# Designing a minibinder against a DUF6036 domain-containing protein

The target is a DUF6036 domain-containing protein from Cytophagales.

Target sequence: MEIDKDYKEFLLLLNQNNVEYLVVGGYAVAFHGYPRYTGDMDIWINSTKENAEQLIKAIDKFGFDAKPLKGHDFEQEVIAFHLGTPPIRIDIMNRIAGVKFSECYSRKNELEIEGMLINYIAYQDLITNKKASGRHKDLSDIENLQPPR

Starting binder: EEEEFVLGEELRESEESGKKEEFMEKYDVTEDEFDWLLRMYEFLMKNDGGKARVFILTRKGYVRKFELRKEEQ

The two are predicted to dock like this:
């Protein structure tokens, strides 16, 4: 699996700052066996204040101004943010449909790419998320991820 | 002091009515950023959430802050 250099840099910073995260969305669909075009990298993070503060450090090191982000807000609110530097698009969110972070994190799939571990949502949790999200594209992803028979 | 905008149905209405460019100019967002905001709004509508705080960050330190709601105020 080939991942753009800027995405690898961000994921490395997440790891170096001990951020608890799961890659979800289109990159997770590709990881689980259905490669399709995806325009952004979707990252789901743990909502604890401590994890958010580590994430804020990683974003700052990546070169984005993280001062508006406050760690305690992640425990109280649905928060999403977009790191936009074309052609690179990274979407980060503390909530996705149908699943709980602590449970999914305990089941995570770890993949080593070029000496770096990447945390992916597990297959079943991805399916659960797609079913709960329920958009046409999500249902299409479920069909294409189904094992034969 | 960062300015935060409250968005609701006008986000979806702009897409449906062909007034996306007016929205983009009003809120200083690119088409890619508009598409992302719309995706986040649709997430809220499907998941019965009341509101979300969303941020668009750039390397130049320019941050756009939005509160997305199911109901307009």
């Amino acid at each position: 699996m080939e991942i753009d250099k800027d995405y690898k840099e961000f994921l490395l910073l997440l790891n170096q700052n001990n951020v608890e995260y799961l890659v979800v969305g289109g990159y997770a669909v590709a990881f689980h066996g259905y490669p399709r075009y995806t325009g952004d990298m979707d990252i789901w993070i743990n909502s604890t204040k401590e994890n958010a503060e580590q994430l804020i450090k990683a974003i700052d090191k990546f070169g984005f101004d993280a001062k508006p982000l406050k760690g305690h807000d992640f425990e109280q609110e649905v928060i999403a943010f977009h790191l936009g530097t074309p052609p690179i698009r990274i979407d980060i969110m503390n909530r996705i449909a149908g699943v709980k972070f602590s449970e999914c994190y305990s089941r995570k799939n770890e993949l080593e790419i070029e000496g770096m571990l990447i945390n992916y949502i597990a297959y079943q949790d991805l399916i659960t998320n797609k079913k709960a999200s329920g958009r046409h594209k999500d249902l299409s992803d479920i069909e294409n991820l189904q094992p034969p028979r | 002091e960062e300015e935060e905008f409250v968005l609701g149905e006008e986000l979806r209405e702009s897409e449906e009515s062909g007034k996306k460019e007016e929205f983009m100019e009003k809120y200083d967002v690119t088409e890619d950023e508009f598409d992302w905001l719309l995706r986040m709004y649709e997430f809220l509508m499907k998941n019965d959430g009341g509101k979300a705080r969303v941020f668009i960050l750039t390397r130049k330190g320019y941050v756009r802050k939005f509160e997305l709601r199911k109901e307009e105020q």

None of these binders has been made or tested; their structures and binding effects are all predictions.

## 1. E42G and G61L

In the presence of E42G and G61L, predicted binding is greatly diminished. We compare each variant with the reference, the best design so far, and keep its swaps only if it does better. Here the starting binder remains the reference.

The binder's Glu42 has no steady contact, and its strand residue Gly61 only grazes target Asp65. Glycine allows backbone shapes that leucine resists, so G61L may strain the fold, but the variant has no reliable pose to inspect.

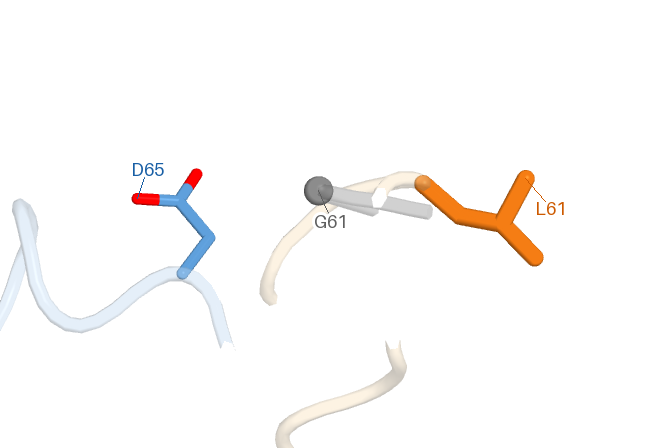
G61L near target Asp65, with the old side chain gray, the new one orange and target residues blue. Dashes in these pictures mark polar contacts in a single prediction; a bond that most other predictions lack is treated as absent in the text.

## 2. F43L, L57F, R59I and V63R

All told, the F43L, L57F, R59I, V63R variant is predicted to bind much more weakly. In the reference, binder Phe43 rests against target Arg95, Ile96 and Ala97, Leu57 against target Leu83, and Val63 against target Pro68. The binder's loop residue Arg59 hydrogen-bonds to target Thr85 and the Phe62 backbone. With all four changed, no convincing complex forms, and we cannot single out a cause.

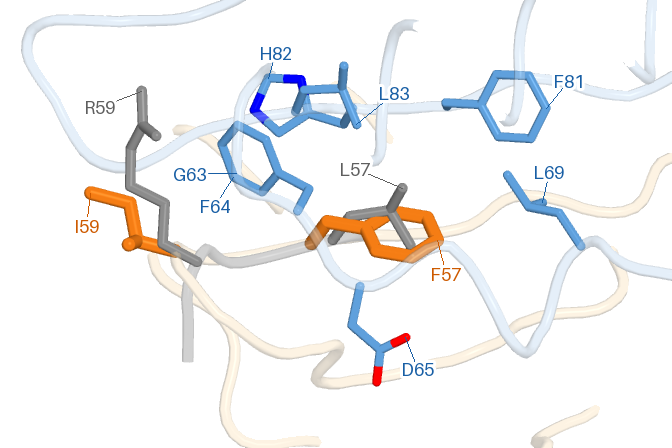
L57F and R59I near target Phe64, Asp65 and Leu83.

## 3. W36Y and V54L

In the W36Y, V54L variant, the modelled association is about as strong as in the reference, which stays. Trp36, on the binder's third helix, covers target Ala80, Phe81, His82 and Asp91 and hydrogen-bonds to Asp91. Tyrosine covers the same patch but bonds to the target backbone instead, while binder Leu54 leans further onto target Ala80. A smaller aromatic ring apparently suffices at position 36.

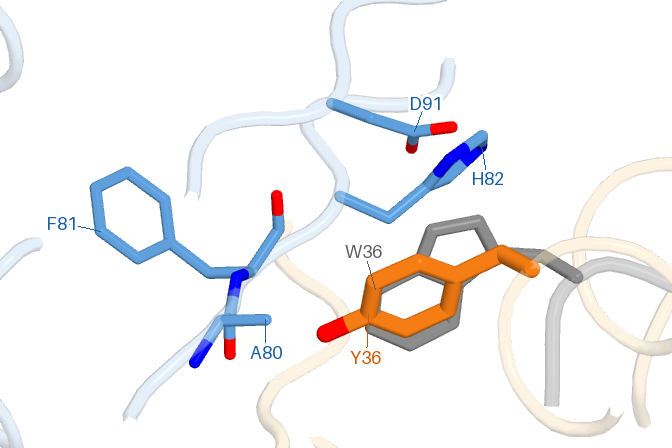
W36Y beside target Ala80, Phe81, His82 and Asp91.

## 4. L57K and R59S

Incorporating L57K and R59S is expected to reduce affinity sharply. Leu57 belongs to the binder's second strand, which pairs with a target strand; its own backbone bonds to target His82 and Gly84. The variant docks differently, with binder Lys57 forming a salt bridge to target Glu77 and Ser59 finding no steady partner. A charged lysine probably suits the greasy site by target Leu83 poorly.

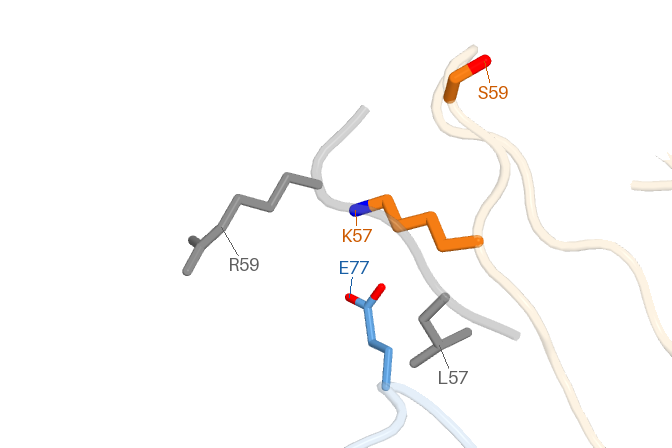
L57K and R59S with target Glu77, the old binder laid onto the new pose.

## 5. F55Y, L57I, T58D and R59W

With F55Y, L57I, T58D and R59W in place, predicted binding stays roughly level, so none is kept. Binder Phe55 lies among target Pro68, Leu69, Ile79 and Phe81. Tyrosine keeps the first two and adds a hydrogen bond to target His72. Binder Ile57 preserves the strand pairing and touches target Phe64 and Leu83, while position 58 remains peripheral. Binder Trp59 trades arginine's hydrogen bonds for broad packing around target Phe62 and Phe64. Gains and losses may cancel.

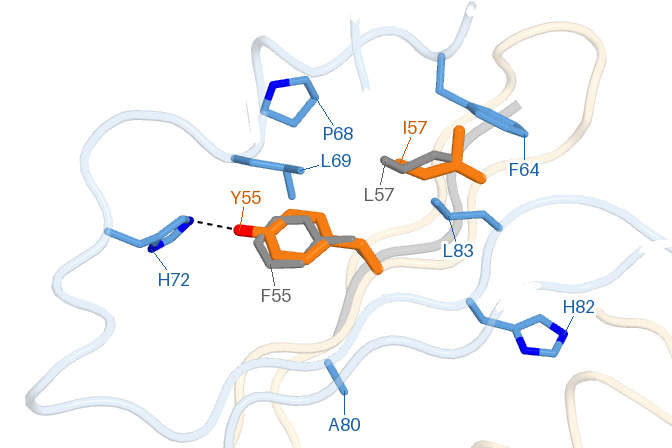
F55Y and L57I among target Phe64, Pro68, Leu69, His72 and Leu83.

## 6. F55I and R59W

In the presence of F55I and R59W, computed binding is diminished. Binder Ile55 keeps its backbone bonds, but of the hydrophobic pocket it reaches only target Pro68. Binder Trp59 now makes just a backbone hydrogen bond to target Thr85. Since variant 5 accommodates that tryptophan, the lost ring at position 55 is the likelier cause.

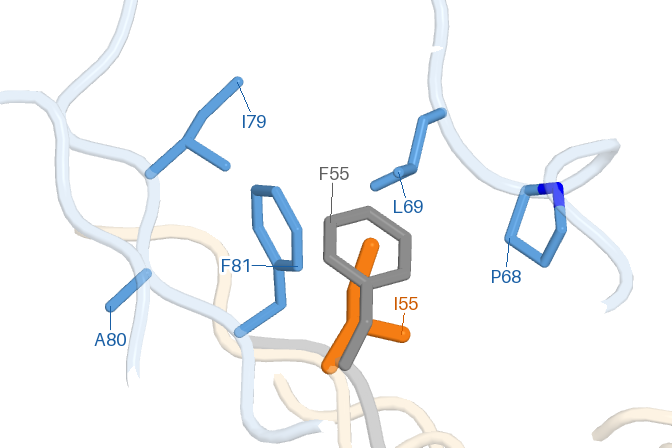
F55I near target Pro68, Leu69, Ile79 and Phe81.

## 7. E33R and L57Y

All told, the E33R, L57Y variant is predicted to bind more weakly. Binder Arg33 engages target His82, which glutamate only brushed, and bonds to the target's Gly84 backbone. Binder Tyr57 touches target Phe64 and Leu83 but loses leucine's strand-pairing bonds, and binder Arg59 lets go of target Phe62 and Phe64. The bulky ring may pry the strands apart.

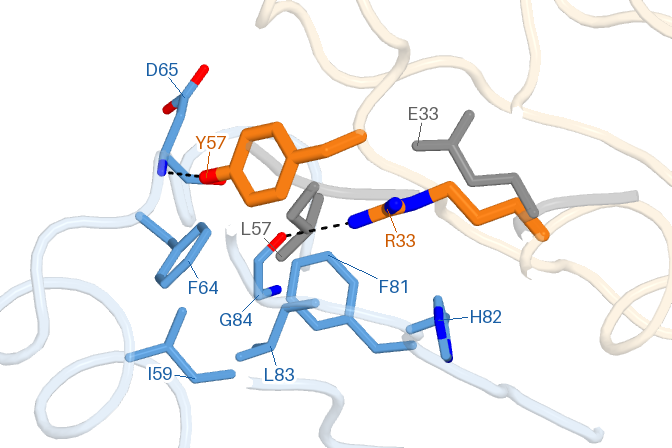
L57Y and E33R near target Phe64, Asp65, His82, Leu83 and Gly84.

## 8. R53E and T58I

In the R53E, T58I variant, the modelled association is far weaker than in the reference, and no dependable pose emerges. Binder Arg53 originally forms salt bridges with target Asp73 and Glu77, whereas Thr58 hardly meets the target. Glutamate would face two like charges, making repulsion a plausible explanation, though T58I may contribute.

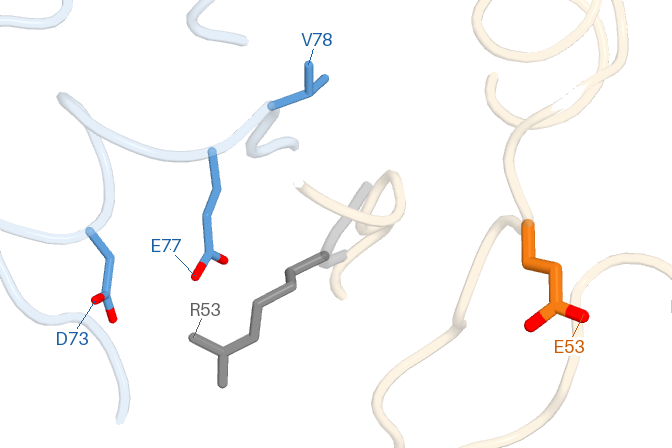
R53E near target Asp73, Glu77 and Val78, the variant laid onto the earlier design's pose.

## 9. E2L and D32T

Incorporating E2L and D32T is not expected to alter affinity appreciably, and the reference stands. Binder position 2 loses a glancing contact with target Pro68, and Thr32 gives up aspartate's salt bridge to target Arg89. That bridge seems dispensable, perhaps because water competes well for both charges.

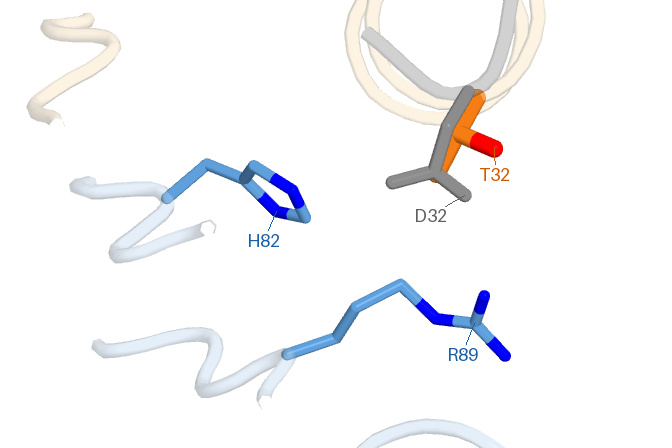
D32T beside target His82 and Arg89.

## 10. E42G and F55Y

With E42G and F55Y in place, predicted binding is essentially level, and neither is kept. Binder position 42 still has no steady partner. Binder Tyr55 reproduces phenylalanine's contacts, this time without a bond to target His72. The tolerance of E42G here points to G61L as the trouble in variant 1.

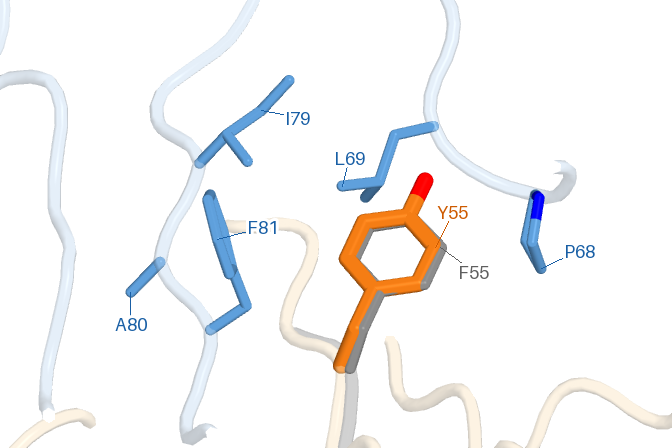
F55Y among target Pro68, Leu69, Ile79 and Phe81.

## 11. W36R, F43W, R53M and R59Q

In the presence of W36R, F43W, R53M and R59Q, modelled binding is diminished. Binder Arg36 gains a salt bridge to target Asp91 but leaves Ala80 and Phe81. Binder Trp43 touches target Val78 instead of the patch around Ile96. The binder's Met53 and Gln59 retain some packing but lose arginine's polar side-chain bonds. The new salt bridge apparently cannot repay these combined losses.

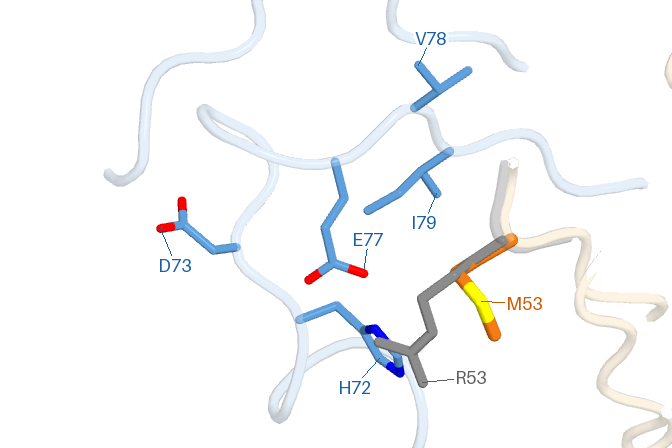
R53M near target His72, Asp73 and Glu77.

## 12. F55M and R59N

All told, the F55M, R59N variant is predicted to bind more weakly. Binder Met55 keeps the strand pairing, but its side chain reaches only target Leu69. Binder Asn59 touches target Phe64 without arginine's hydrogen bonds. Either loss could matter; as in variant 6, a nonaromatic residue at 55 seems to underfill the pocket.

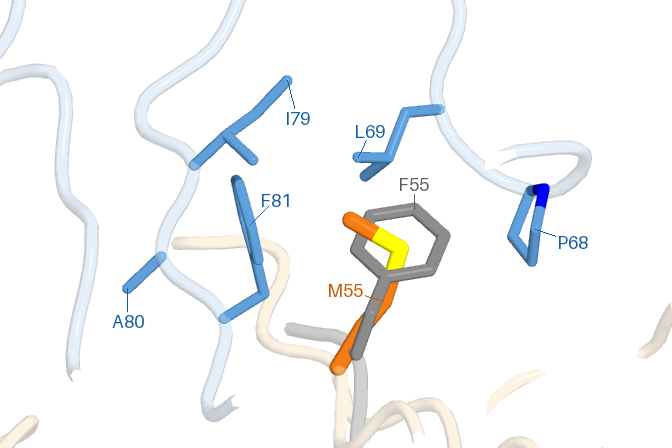
F55M near target Pro68, Leu69, Ile79 and Phe81.

## 13. D32S, E42D, F43V and L57T

In the D32S, E42D, F43V, L57T variant, the computed association is far weaker than in the reference, with no trustworthy pose. Binder positions 32 and 42 have tolerated other swaps. Suspicion therefore falls on F43V and L57T, which shrink the hydrophobic side chains facing target Ile96 and Leu83, respectively.

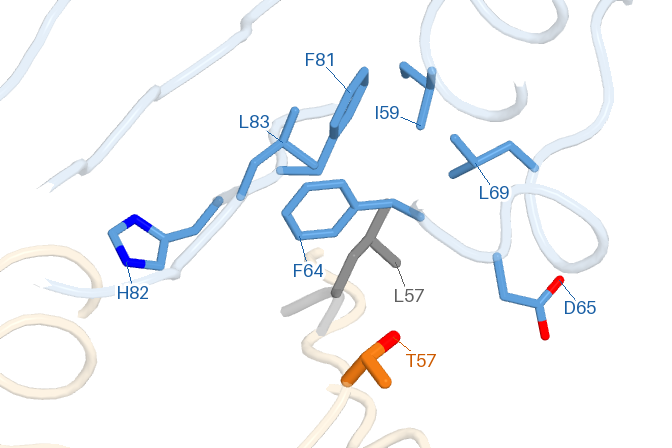
L57T near target Phe64, His82 and Leu83, the variant laid onto the earlier design's pose.

## 14. E33Q, V54G, L57F and R59Y

Incorporating E33Q, V54G, L57F and R59Y is expected to reduce affinity greatly. The binder's Glu33 and Val54 only skim the target, but glycine could loosen the pairing strand. Rings replacing binder Leu57 and Arg59 might also crowd the site by target Phe64. Without a credible pose, these remain guesses.

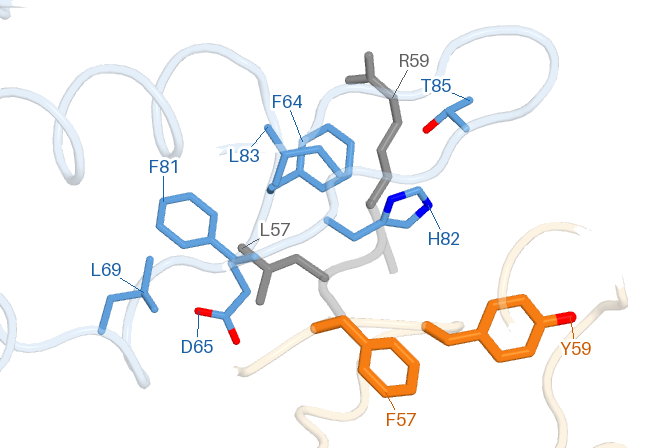
L57F and R59Y near target Phe64, Leu83 and Thr85, the variant laid onto the earlier design's pose.

## 15. W36F and R53A

With W36F and R53A in place, predicted binding rises, and this variant becomes the reference. Binder Phe36 covers the same patch as tryptophan without the hydrogen bond to target Asp91. Binder Ala53 sheds its salt bridges but keeps its backbone bonds to target Val78 and Ala80. Meanwhile, binder Met40 reaches target Met93, and binder Phe43 reaches target Val78. Smaller side chains may let the helix settle closer, though neither swap is tested alone.

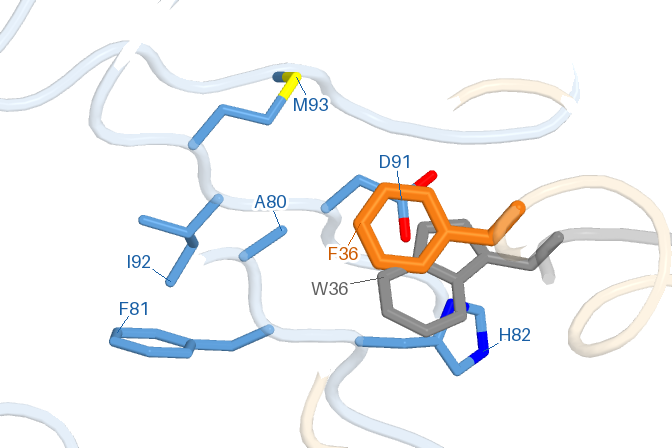
W36F among target Ala80, Phe81, His82, Asp91 and Met93.

## 16. A52V and A53R

In the presence of A52V and A53R, modelled binding appears unaffected, so the reference stays. Binder Val52 rests on target Val78 as alanine does. The restored binder Arg53 regains its salt bridge to target Glu77 and touches His72, to no evident benefit. This suggests that position 53 needs no positive charge and hints that W36F drives the preceding gain.

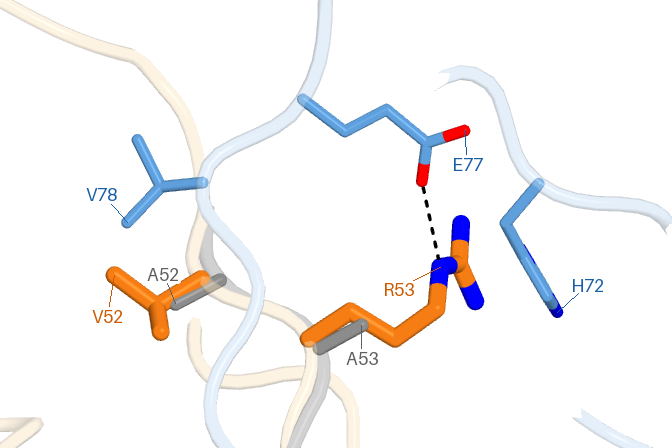
A53R and A52V beside target His72, Glu77 and Val78.

## 17. E42W, K46Q, F55N and L57T

All told, the E42W, K46Q, F55N, L57T variant is predicted to bind far more weakly. The binder shifts to another pose, with Trp42 on target Pro68 and Gln46 lacking lysine's bond to the target's Ser133 backbone. Binder Asn55 and Thr57 abandon their sites for target Val78 and Glu77. Their hydrophobic predecessors probably help hold the paired strands in register.

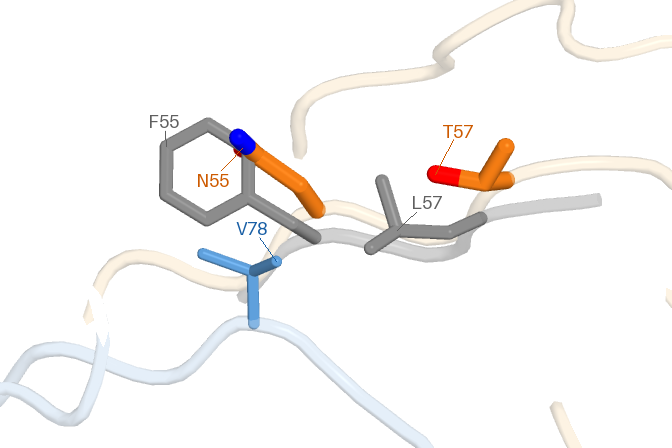
F55N and L57T with target Val78, the old binder laid onto the new pose.

## 18. E2Y, G49A, A52V and F55Y

In the E2Y, G49A, A52V, F55Y variant, the predicted association is stronger than in the reference, and all four swaps carry forward. Binder Tyr2 settles onto target Pro68, which glutamate only grazed. Binder Ala49 brushes target Val78, and Val52 keeps the contact there. Binder Tyr55 exchanges target Ile79 for Pro68 and hydrogen-bonds to His72. Because A52V and F55Y also occur in neutral variants, the gain may come from the other swaps or from the combination.

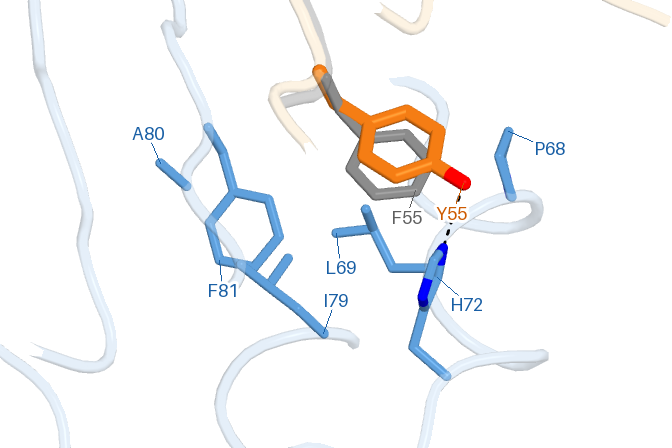
F55Y among target Pro68, Leu69, His72 and Phe81.

## 19. D32K, F36M, F43W and K46I

Incorporating D32K, F36M, F43W and K46I is expected to reduce affinity sharply. Binder Lys32 puts a positive charge against target Arg89, where aspartate forms a salt bridge. Binder Met36 loses target Phe81 and Met93, binder Trp43 loses target Ala97, and binder Ile46 drops the bond to target Ser133. Repulsion and poorer packing plausibly add up along this helix.

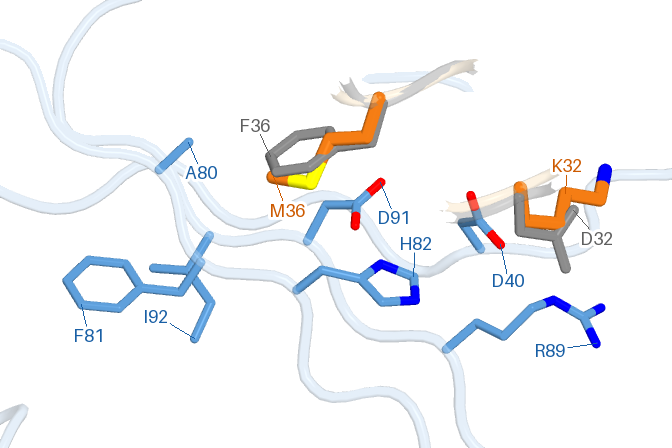
F36M and D32K near target Phe81, His82, Arg89 and Asp91.

## What this target wants

The best design is variant 18, carrying E2Y, W36F, G49A, A52V, R53A and F55Y. It has a confidently modelled interface and is predicted to bind far better than the starting binder.

Final binder: EYEEFVLGEELRESEESGKKEEFMEKYDVTEDEFDFLLRMYEFLMKNDAGKVAVYILTRKGYVRKFELRKEEQ

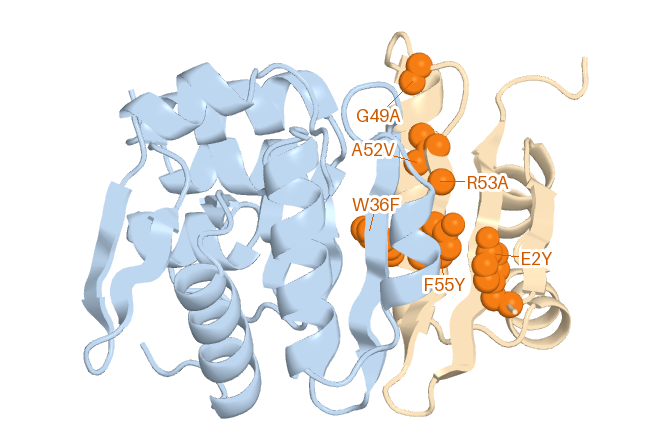
The final complex, with the target pale blue, the binder pale orange and the side chains that differ from the start as orange spheres.

The predictions favor a binder strand whose residues 53, 55 and 57 pair with the target backbone from Val78 to Gly84. Binder position 55 prefers tyrosine or phenylalanine for the pocket by target Leu69 and Phe81. Position 57 prefers leucine, or perhaps isoleucine, against target Phe64 and Leu83; rings, lysine and threonine appear there only in poorer variants. Alanine suffices at 53, and arginine is the safest choice at 59.

On the binder's helix, the models favor an aromatic at 36, with phenylalanine in the best designs, and the retention of Met40, Phe43 and Lys46. Binder Tyr2 may add useful packing on target Pro68.

The predictions argue against replacing binder Gly61 with leucine, or placing like charges opposite target Asp73, Glu77 or Arg89. These are inferences from swaps made in groups, but overall, well-fitted hydrophobic side chains and intact strand pairing appear to matter more than the salt bridges at binder positions 32 and 53.